# Antibody substitutions against a Phreatobacter VapC ribonuclease

The target is a VapC toxin family PIN domain ribonuclease from Phreatobacter.

Target sequence: MDAIDTNILVRIIIRDDEDMYRRAAAALSQGPVLVPTTVLLEAEWVLRGRYGLDRDAIADSLTAFLGLPQVETQTPDAIHSALKLMRAGIDFADALHLSTAAPARRFVTLDVPLARRAQRLATPTPVSLA

Starting antibody Fv, with VH and VL each numbered sequentially: VH: EVQLQESGPSLVKPSQTLSLTCSVTGVSVKSYNWNWIRKFPGNKFEYMGYILVIGYVVYNPSLKSRISFTRDTSKNQFYLKLNSVTTEDTATYYCAISLDKIWGAGTTVTVSS VL: DVVMTQSPVSLPVSLGDQASISCRSSQSLEELDFGGSVHWFLQKPGQSPKLLIYKVSNRASGVPDRFSGSGSGTDFTFKISRVEAEDLGVYFCFQDTIFPYTFGGGTKLEIK

Predicted structure:
């Protein structure tokens, strides 16, 4: 099973270069592929920073990509939790941190807005302001 | 051969909605990402945003919620609407397929009472 | 937004001179280079912009080899080795690495 990088994922979602899109699609068709968690984090940042997609468009695009039958992730439940938290207003990086922090008893942060939002949500790991 | 042509009013009054059309020949409007760019007096360009092949639209935050893009595949056209215009929206407007390849000729819009 | 600071604003030359135009970004563009880059356009009066250099250093199709680009990080340079009359107009750098995409303020290449 091959792992794929951020550029393959982004070319499939954005399709801003037809030749690169065809190459990326060919890589996906060779069999099961693994999307590393760090690639998902980077992909969200690229989609937001380079391409200007809003929160819901990114969440929808990543969800659709991860729903492809040949696509696997290291921690599927944590990633689905992170996408749900992102749709609820938490930045994706923080949502991933919170969703992958098991078995920690709490997630400690200096980010006041994050701590406030997380207190209103049933996050996988409790959030504490330092 | 891909060709792009912008069309619309040359004069719009403040507070009105600016509507522009990009007419496309040589490719289907549904098969590519489409962009709007404008050039203000004084050689200042602003990238306004784009629509993805899959239909999501991405807008420059500076235009806030005043702007919308749509497309019509039966007419092979891509559209811009800009609400509540002011004199600061006076510019030449360009549509483009891929920023580094093909731009339309541009259409100049003056916002004046 | 990424500010692209272009200099000089006006560049008077004699035909046959070398011309050099600088563009600096307010953020490093290499760290965010997942398919985005810096590009150079020429706009002549009454015409739409024409791409000359893409992805820092690649000449667009049909662009003469007297045009070149270089740079990385925050500093990018566009050069014409021997200016010809057809090269006169306004040159713009453009970044599509970080949304919203942004242009430099332009450099007018004109005869002394």
């Amino acid at each position: 099973m091959d792992a794929i990088d951020t550029n393959i994922l982004v070319r499939i979602i954005i399709r801003d270069d037809e030749d690169m899109y065809r190459r990326a699609a060919a890589a996906l068709s060779q069999g099961p592929v693994l999307v590393p968690t760090t690639v998902l984090l980077e992909a969200e940042w690229v989609l937001r920073g380079r391409y200007g997609l809003d929160r819901d468009a990114i969440a929808d695009s990543l969800t659709a990509f991860l729903g492809l039958p040949q696509v696997e992730t290291q921690t599927p439940d944590a990633i689905h939790s992170a996408l749900k938290l992102m749709r609820a207003g938490i930045d994706f990086a923080d949502a991933l941190h919170l969703s992958t922090a098991a078995p920690a008893r709490r997630f400690v942060t200096l980010d006041v807005p994050l701590a406030r939002r997380a207190q209103r949500l049933a996050t996988p790991t409790p959030v504490s302001l330092a | 051969e891909v060709q792009l042509q912008e069309s619309g009013p040359s004069l719009v009054k403040p507070s009105q909605t600016l509507s522009l059309t990009c007419s496309v020949t040589g490719v289907s409007v549904k098969s590519y990402n489409w962009n709007w760019i404008r050039k203000f007096p004084g050689n200042k360009f602003e990238y306004m945003g784009y629509i993805l092949v899959i239909g999501y639209v991405v807008y420059n935050p500076s235009l806030k919620s005043r702007i919308s893009f749509t497309r019509d595949t039966s007419k092979n056209q891509f559209y811009l609407k800009l609400n509540s215009v002011t004199t600061e929206d006076t510019a030449t407007y360009y549509c483009a397929i891929s920023l580094d390849k093909i731009w339309g000729a541009g259409t100049t819009v003056t916002v004046s009472s | 937004d990424v500010v692209m600071t272009q200099s000089p604003v006006s560049l008077p030359v004699s035909l046959g001179d070398q011309a050099s135009i600088s563009c600096r970004s307010s953020q490093s563009l290499e760290e965010l280079d997942f398919g985005g880059s810096v590009h150079w356009f020429l706009q002549k009066p009454g015409q739409s912009p024409k791409l000359l250099i893409y992805k820092v250093s690649n000449r667009a199709s049909g662009v003469p080899d007297r045009f070149s680009g270089s740079g990385s990080g925050t500093d990018f340079t566009f050069k014409i080795s021997r200016v010809e009359a057809e090269d006169l107009g306004v040159y713009f750098c453009f970044q599509d690495t970080i949304f919203p995409y942004t242009f430099g303020g332009g450099t007018k290449l004109e005869i002394k």

All structures and binding effects here are model predictions, not experimental results.

## What does VH Y50F do?

VH Y50F scores level with the parent sequence and is not kept. The tyrosine hydrogen-bonds to the backbone of target Y51, whereas phenylalanine, lacking the hydroxyl, packs against that residue. Either ring seems to serve at this CDR-H2 position.

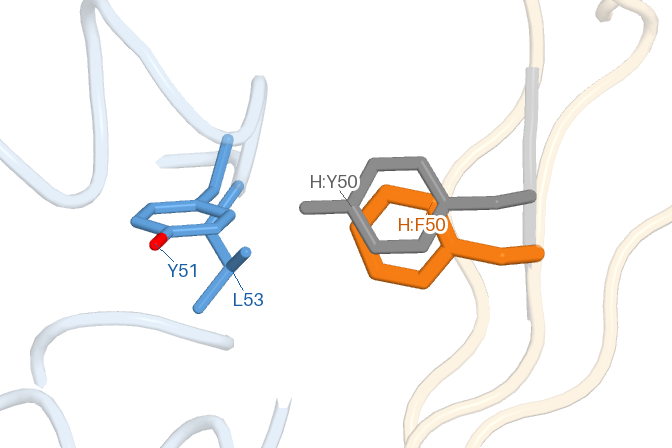
VH Y50F near target Y51 and L53, with the old side chain in gray, the new one in orange and target residues in blue. Only one of the repeated predictions is pictured each time, with dashes for its possible hydrogen bonds; only those that persist from model to model count as bonds in the text.

## How does VL D96Q fare?

VL D96Q leaves predicted binding essentially unchanged, so aspartate stays. In CDR-L3, it makes a salt bridge and a backbone hydrogen bond with target R50, while neutral glutamine finds no lasting contact. VL F34 and G35 also lose their backbone bonds to that arginine. The contacts don't explain why these losses cost so little.

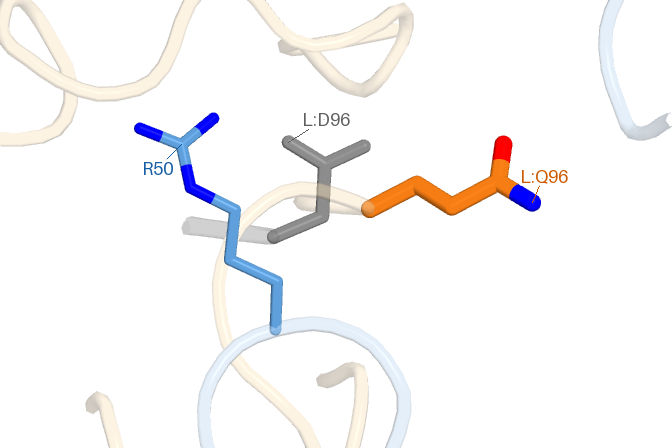
VL D96Q beside target R50.

## What happens with VH Y56R?

VH Y56R is predicted to stabilize the complex and becomes the parent sequence. The CDR-H2 tyrosine rests on target A57 and D60, in a helix, and hydrogen-bonds to D60. Arginine still lies against A57 but pairs with D60 through a salt bridge, and this charge match plausibly drives the gain.

Elsewhere, VH I54 settles against target D60 and VH Y32 engages target R15, while the salt bridge from VL D96 to target R50 disappears.

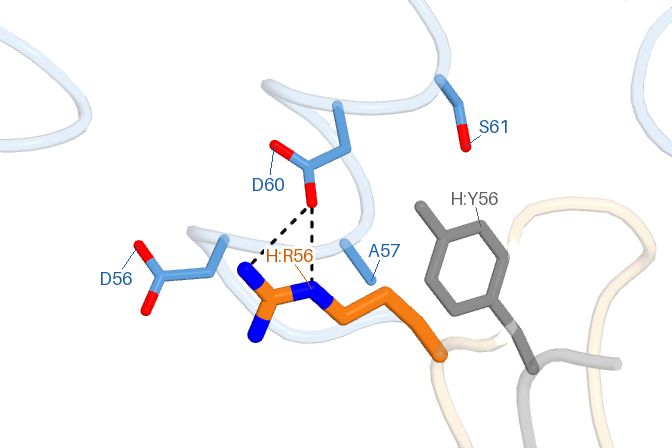
VH Y56R with target D56, A57, D60 and S61.

## Where does VL G35E lead?

VL G35E is predicted to bind more weakly and is dropped. This CDR-L1 glycine only grazes target R11, R50 and Y51. Glutamate makes a backbone hydrogen bond to R50 but no salt bridge with either arginine. Meanwhile, VL D33 loses its backbone bond to target N7, and VL F34 loses those to target R11 and Y51. The long side chain may shift the loop off its anchors.

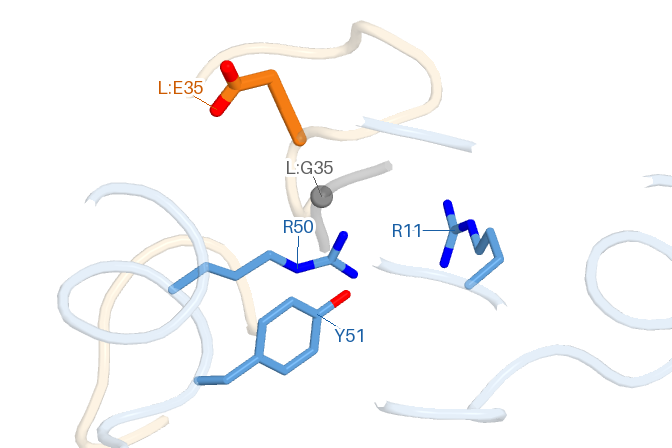
VL G35E among target R11, R50 and Y51.

## What is the effect of VL F99D?

VL F99D is predicted to destabilize the complex severely, and the parent sequence stands. The CDR-L3 phenylalanine lies against target Y51 and G52 and shares a backbone hydrogen bond with target G49. With aspartate, the model cannot place the antibody reliably, so there are no new contacts to interpret. A small, charged group is probably a poor replacement for a ring covering this patch.

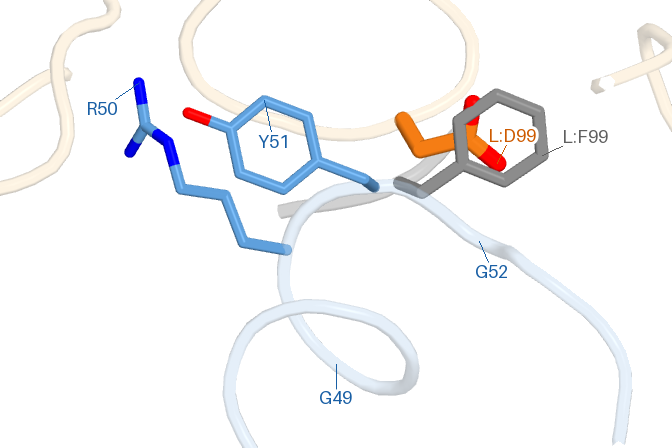
VL F99D at target G49, R50, Y51 and G52.

## How about VL G35F?

VL G35F scores below the parent sequence and is set aside. Where glycine hardly meets the target, phenylalanine reaches target T6, N7, V10, V46, R50 and Y51 and adds a backbone bond to R50. However, VL F34 loses its packing on target V46, and VL D33 its backbone bonds to target N7 and R11. The new ring appears to compete with its neighbor, so a well-packed side chain need not improve the whole interface.

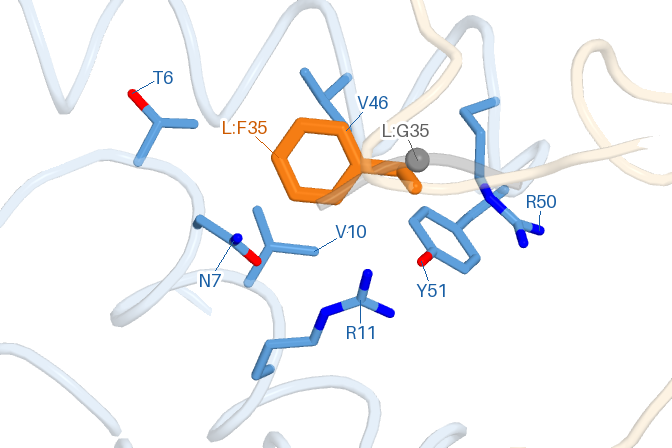
VL G35F with target T6, N7, V10, R11, V46, R50 and Y51.

## What does VH V53P change?

VH V53P is predicted to bind more tightly and is carried forward. Valine has no persistent target contact from this spot in CDR-H2, but proline packs against target I14. VH L52 now joins it there, and VH R56 touches target D56, although VL F34 gives up a backbone bond to target R11. Proline restricts the backbone and may hold the loop in a shape that suits the hydrophobic isoleucine.

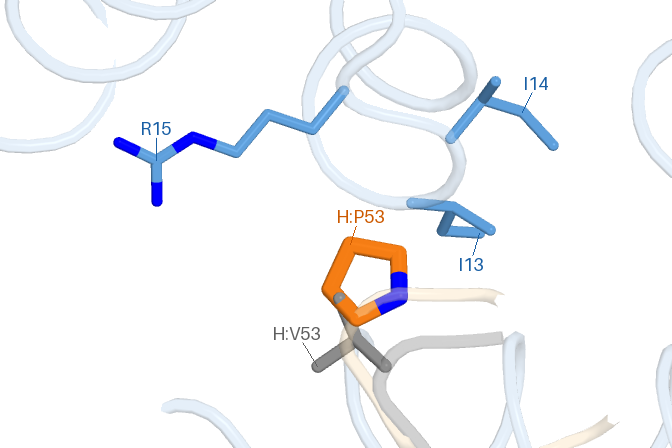
VH V53P next to target I13, I14 and R15.

## What comes of VH S31D + VL G35D?

VH S31D + VL G35D scores above the parent sequence, and both substitutions are adopted. In CDR-H1, aspartate keeps the backbone hydrogen bond that serine made to target R15, while neighboring VH Y32 loses contact with target E18. VL D35 forms a salt bridge with target R11, which glycine only brushed, though it also sits near the like charge of target D17.

Aspartate may be short enough to fit where glutamate and phenylalanine disturbed the loop. Because the substitutions arrive together, this step cannot credit either one.

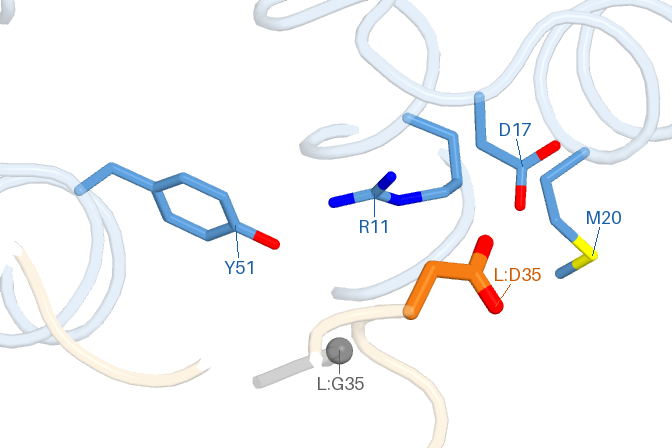
VL G35D with target R11, D17, M20 and Y51.

## How does VH Y32H + VH R56W perform?

VH Y32H + VH R56W is predicted to bind far more weakly, and neither is retained. Histidine packs against target R15 as tyrosine did. Tryptophan covers target D56, A57 and D60, but trades the salt bridge with D60 for a hydrogen bond. VH I54 also loses contact with target D60, and VL F99 loses a backbone bond to target R50. Removing the charge pair is a plausible cause, consistent with the Y56R step, but the histidine could contribute too.

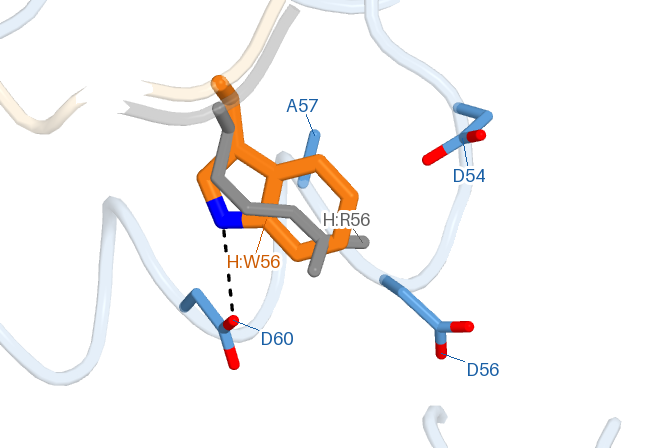
VH R56W against target D54, D56, A57 and D60.

## What follows from VH D31A?

VH D31A scores below the parent sequence, so aspartate remains. Both residues make the same backbone hydrogen bond to target R15, leaving the drop unexplained by direct contacts. Longer-range attraction between aspartate and that arginine is one possibility.

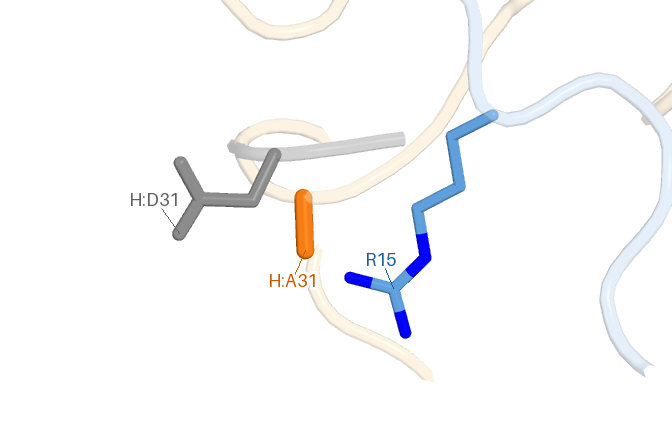
VH D31A beside target R15.

## What happens with VH Y32F + VH L52N?

VH Y32F + VH L52N is predicted to destabilize the complex greatly and is discarded. Phenylalanine fails to keep the tyrosine's contact with target R15. Asparagine hydrogen-bonds to the backbone of target I14 but gives up leucine's hydrophobic packing on target I14 and L53.

VH D31, N33 and P53 also lose their holds on target I14 and R15, and a few new contacts elsewhere evidently do not compensate. Either substitution, or both, could be loosening this region.

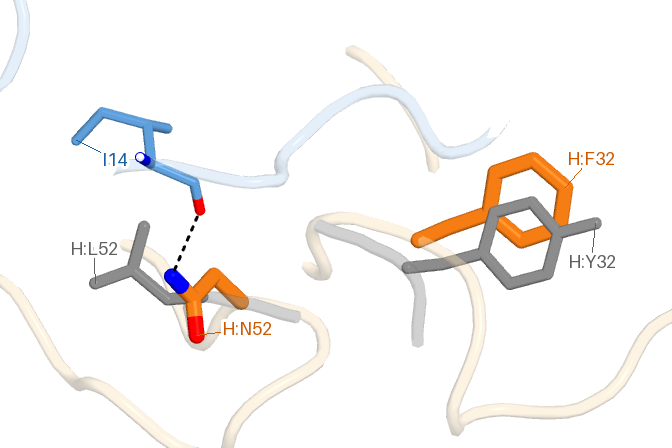
VH Y32F + VH L52N near target I14, with the old binder laid onto the new pose.

## What does VL E31D do?

VL E31D scores about the same as the parent sequence and is not taken up. Neither acid makes a sustained target contact from this CDR-L1 position, so shortening the side chain likely changes little.

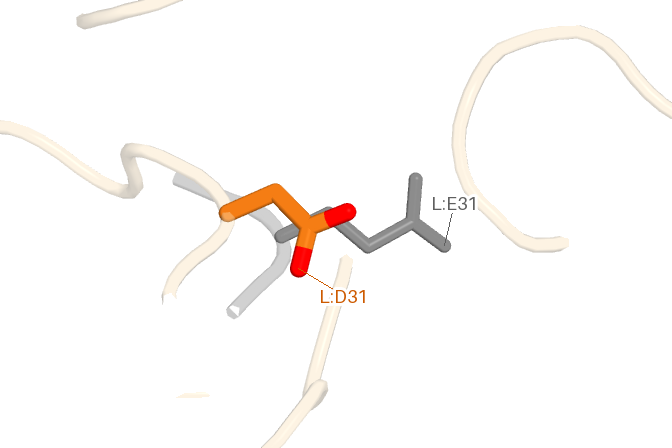
VL E31D, with no target residue close enough to be drawn.

## How does VL F34M compare?

VL F34M makes no appreciable difference to predicted binding, and phenylalanine stays. The ring sits against target T6, N7, V10 and V46, with backbone bonds to target R11 and Y51. Methionine keeps most of that packing, loses T6, adds R50 and bonds through its backbone to R50 instead. VL D35 picks up a backbone bond to target R11, and VH K101 a salt bridge with target D19. Hydrophobic bulk seems to matter more here than aromaticity.

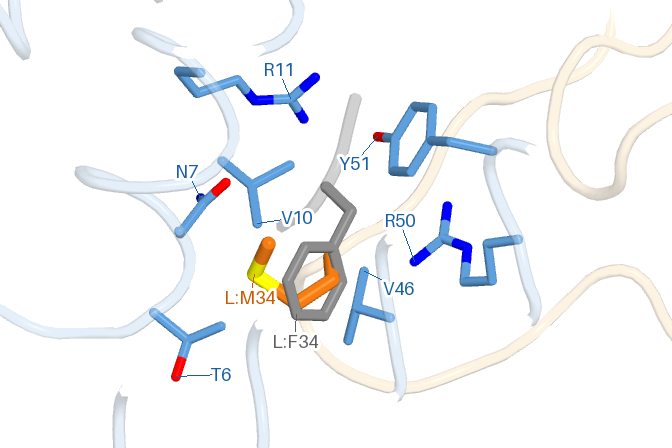
VL F34M with target T6, N7, V10, R11, V46, R50 and Y51.

## Where does VH N33M lead?

VH N33M scores far below the parent sequence and is dropped. The CDR-H1 asparagine hydrogen-bonds to the backbone of target I14 and rests against target D16. Methionine keeps only the D16 contact, since its side chain has no hydrogen-bond donor. Although VH S98 gains a bond to the backbone of target R15, the result suggests that the small amide is an important anchor.

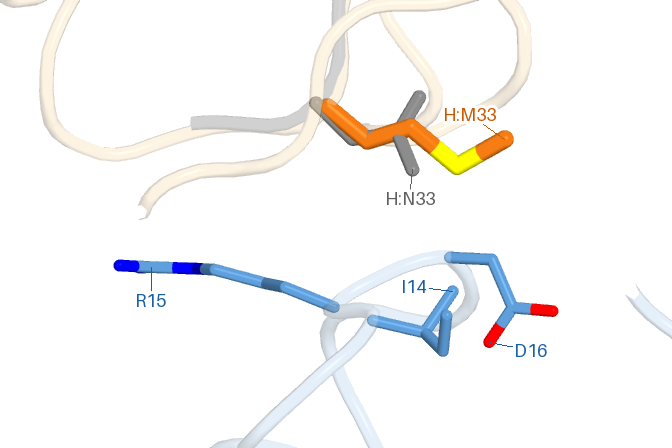
VH N33M near target I14, R15 and D16.

## What is the effect of VL D33E + VL Y101N?

VL D33E + VL Y101N scores on a par with the parent sequence, which is retained. Glutamate only skims target N7, where aspartate made a backbone hydrogen bond. In CDR-L3, the tyrosine is by now at the fringe of target R50 and Y51, and asparagine has no regular contact. Neither side chain appears essential, though opposing effects could cancel.

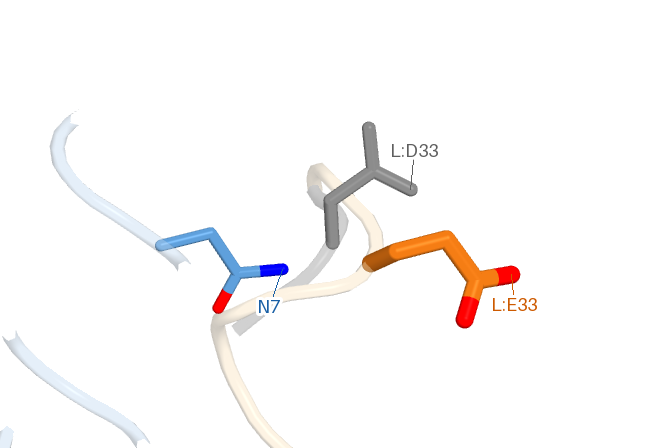
VL D33E beside target N7.

## What comes of VH N33R + VH S98K?

VH N33R + VH S98K is predicted to bind much more weakly and is not kept. Arginine packs against target I14 but loses asparagine's hydrogen bond and its contact with target D16. In CDR-H3, lysine extends serine's contact with D16 to target D17 and E18, yet forms no salt bridge with these acids. The missing bond to I14 echoes N33M, although the lysine's share cannot be separated.

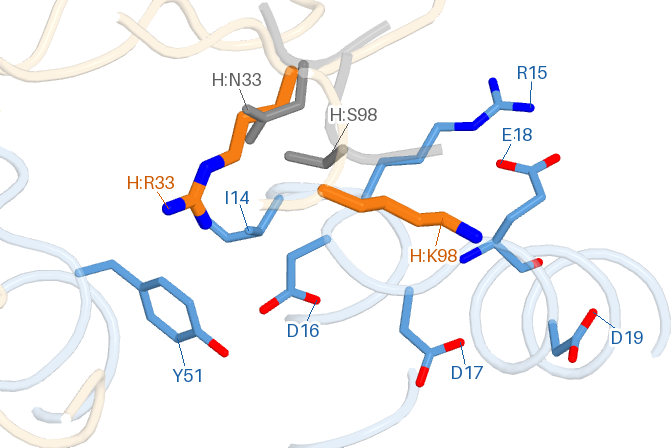
VH N33R + VH S98K with target I14, R15, D16, D17, E18, D19 and Y51.

## The resulting design

The best design carries VH S31D + VH V53P + VH Y56R + VL G35D. It scores far above the starting antibody, and its interface is modelled with confidence.

Final sequence: VH: EVQLQESGPSLVKPSQTLSLTCSVTGVSVKDYNWNWIRKFPGNKFEYMGYILPIGRVVYNPSLKSRISFTRDTSKNQFYLKLNSVTTEDTATYYCAISLDKIWGAGTTVTVSS VL: DVVMTQSPVSLPVSLGDQASISCRSSQSLEELDFDGSVHWFLQKPGQSPKLLIYKVSNRASGVPDRFSGSGSGTDFTFKISRVEAEDLGVYFCFQDTIFPYTFGGGTKLEIK

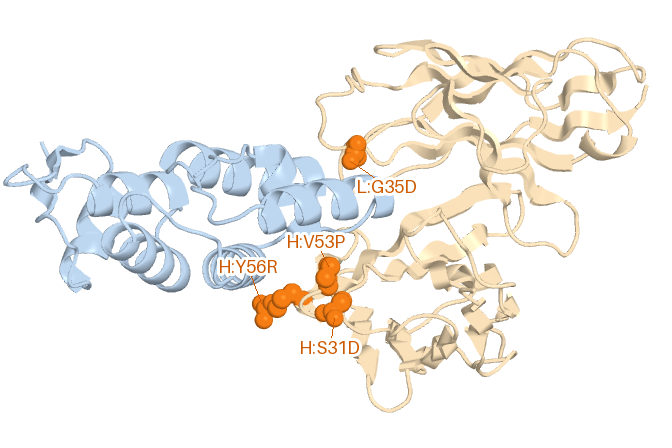
The final complex, with the target in pale blue, the binder in pale orange and side chains that differ from the start as orange spheres.

## What this target wants from a binder

Around target I14 and R15, the predictions favor a small hydrogen-bonding amide at VH 33, proline at VH 53 and aspartate over alanine at VH 31. VH Y32 and the hydrophobic VH L52 are worth preserving, though they were changed only in pairs. At target D60, the preference is for a positive partner, arginine at VH 56.

Target Y51 and G52 appear to need the nonpolar cover of VL F99, while VH 50 accepts tyrosine or phenylalanine. The patch around target V10 and V46 takes phenylalanine or methionine at VL 34. Next door, a short acid at VL 35 can pair with target R11. VL 31, 33, 96 and 101 look more tolerant.

The predictions argue against long or bulky residues at VL 35 and VH 33, and against aspartate at VL 99. Extra contacts or nearby opposite charges do not appear to pay when they cost an existing anchor.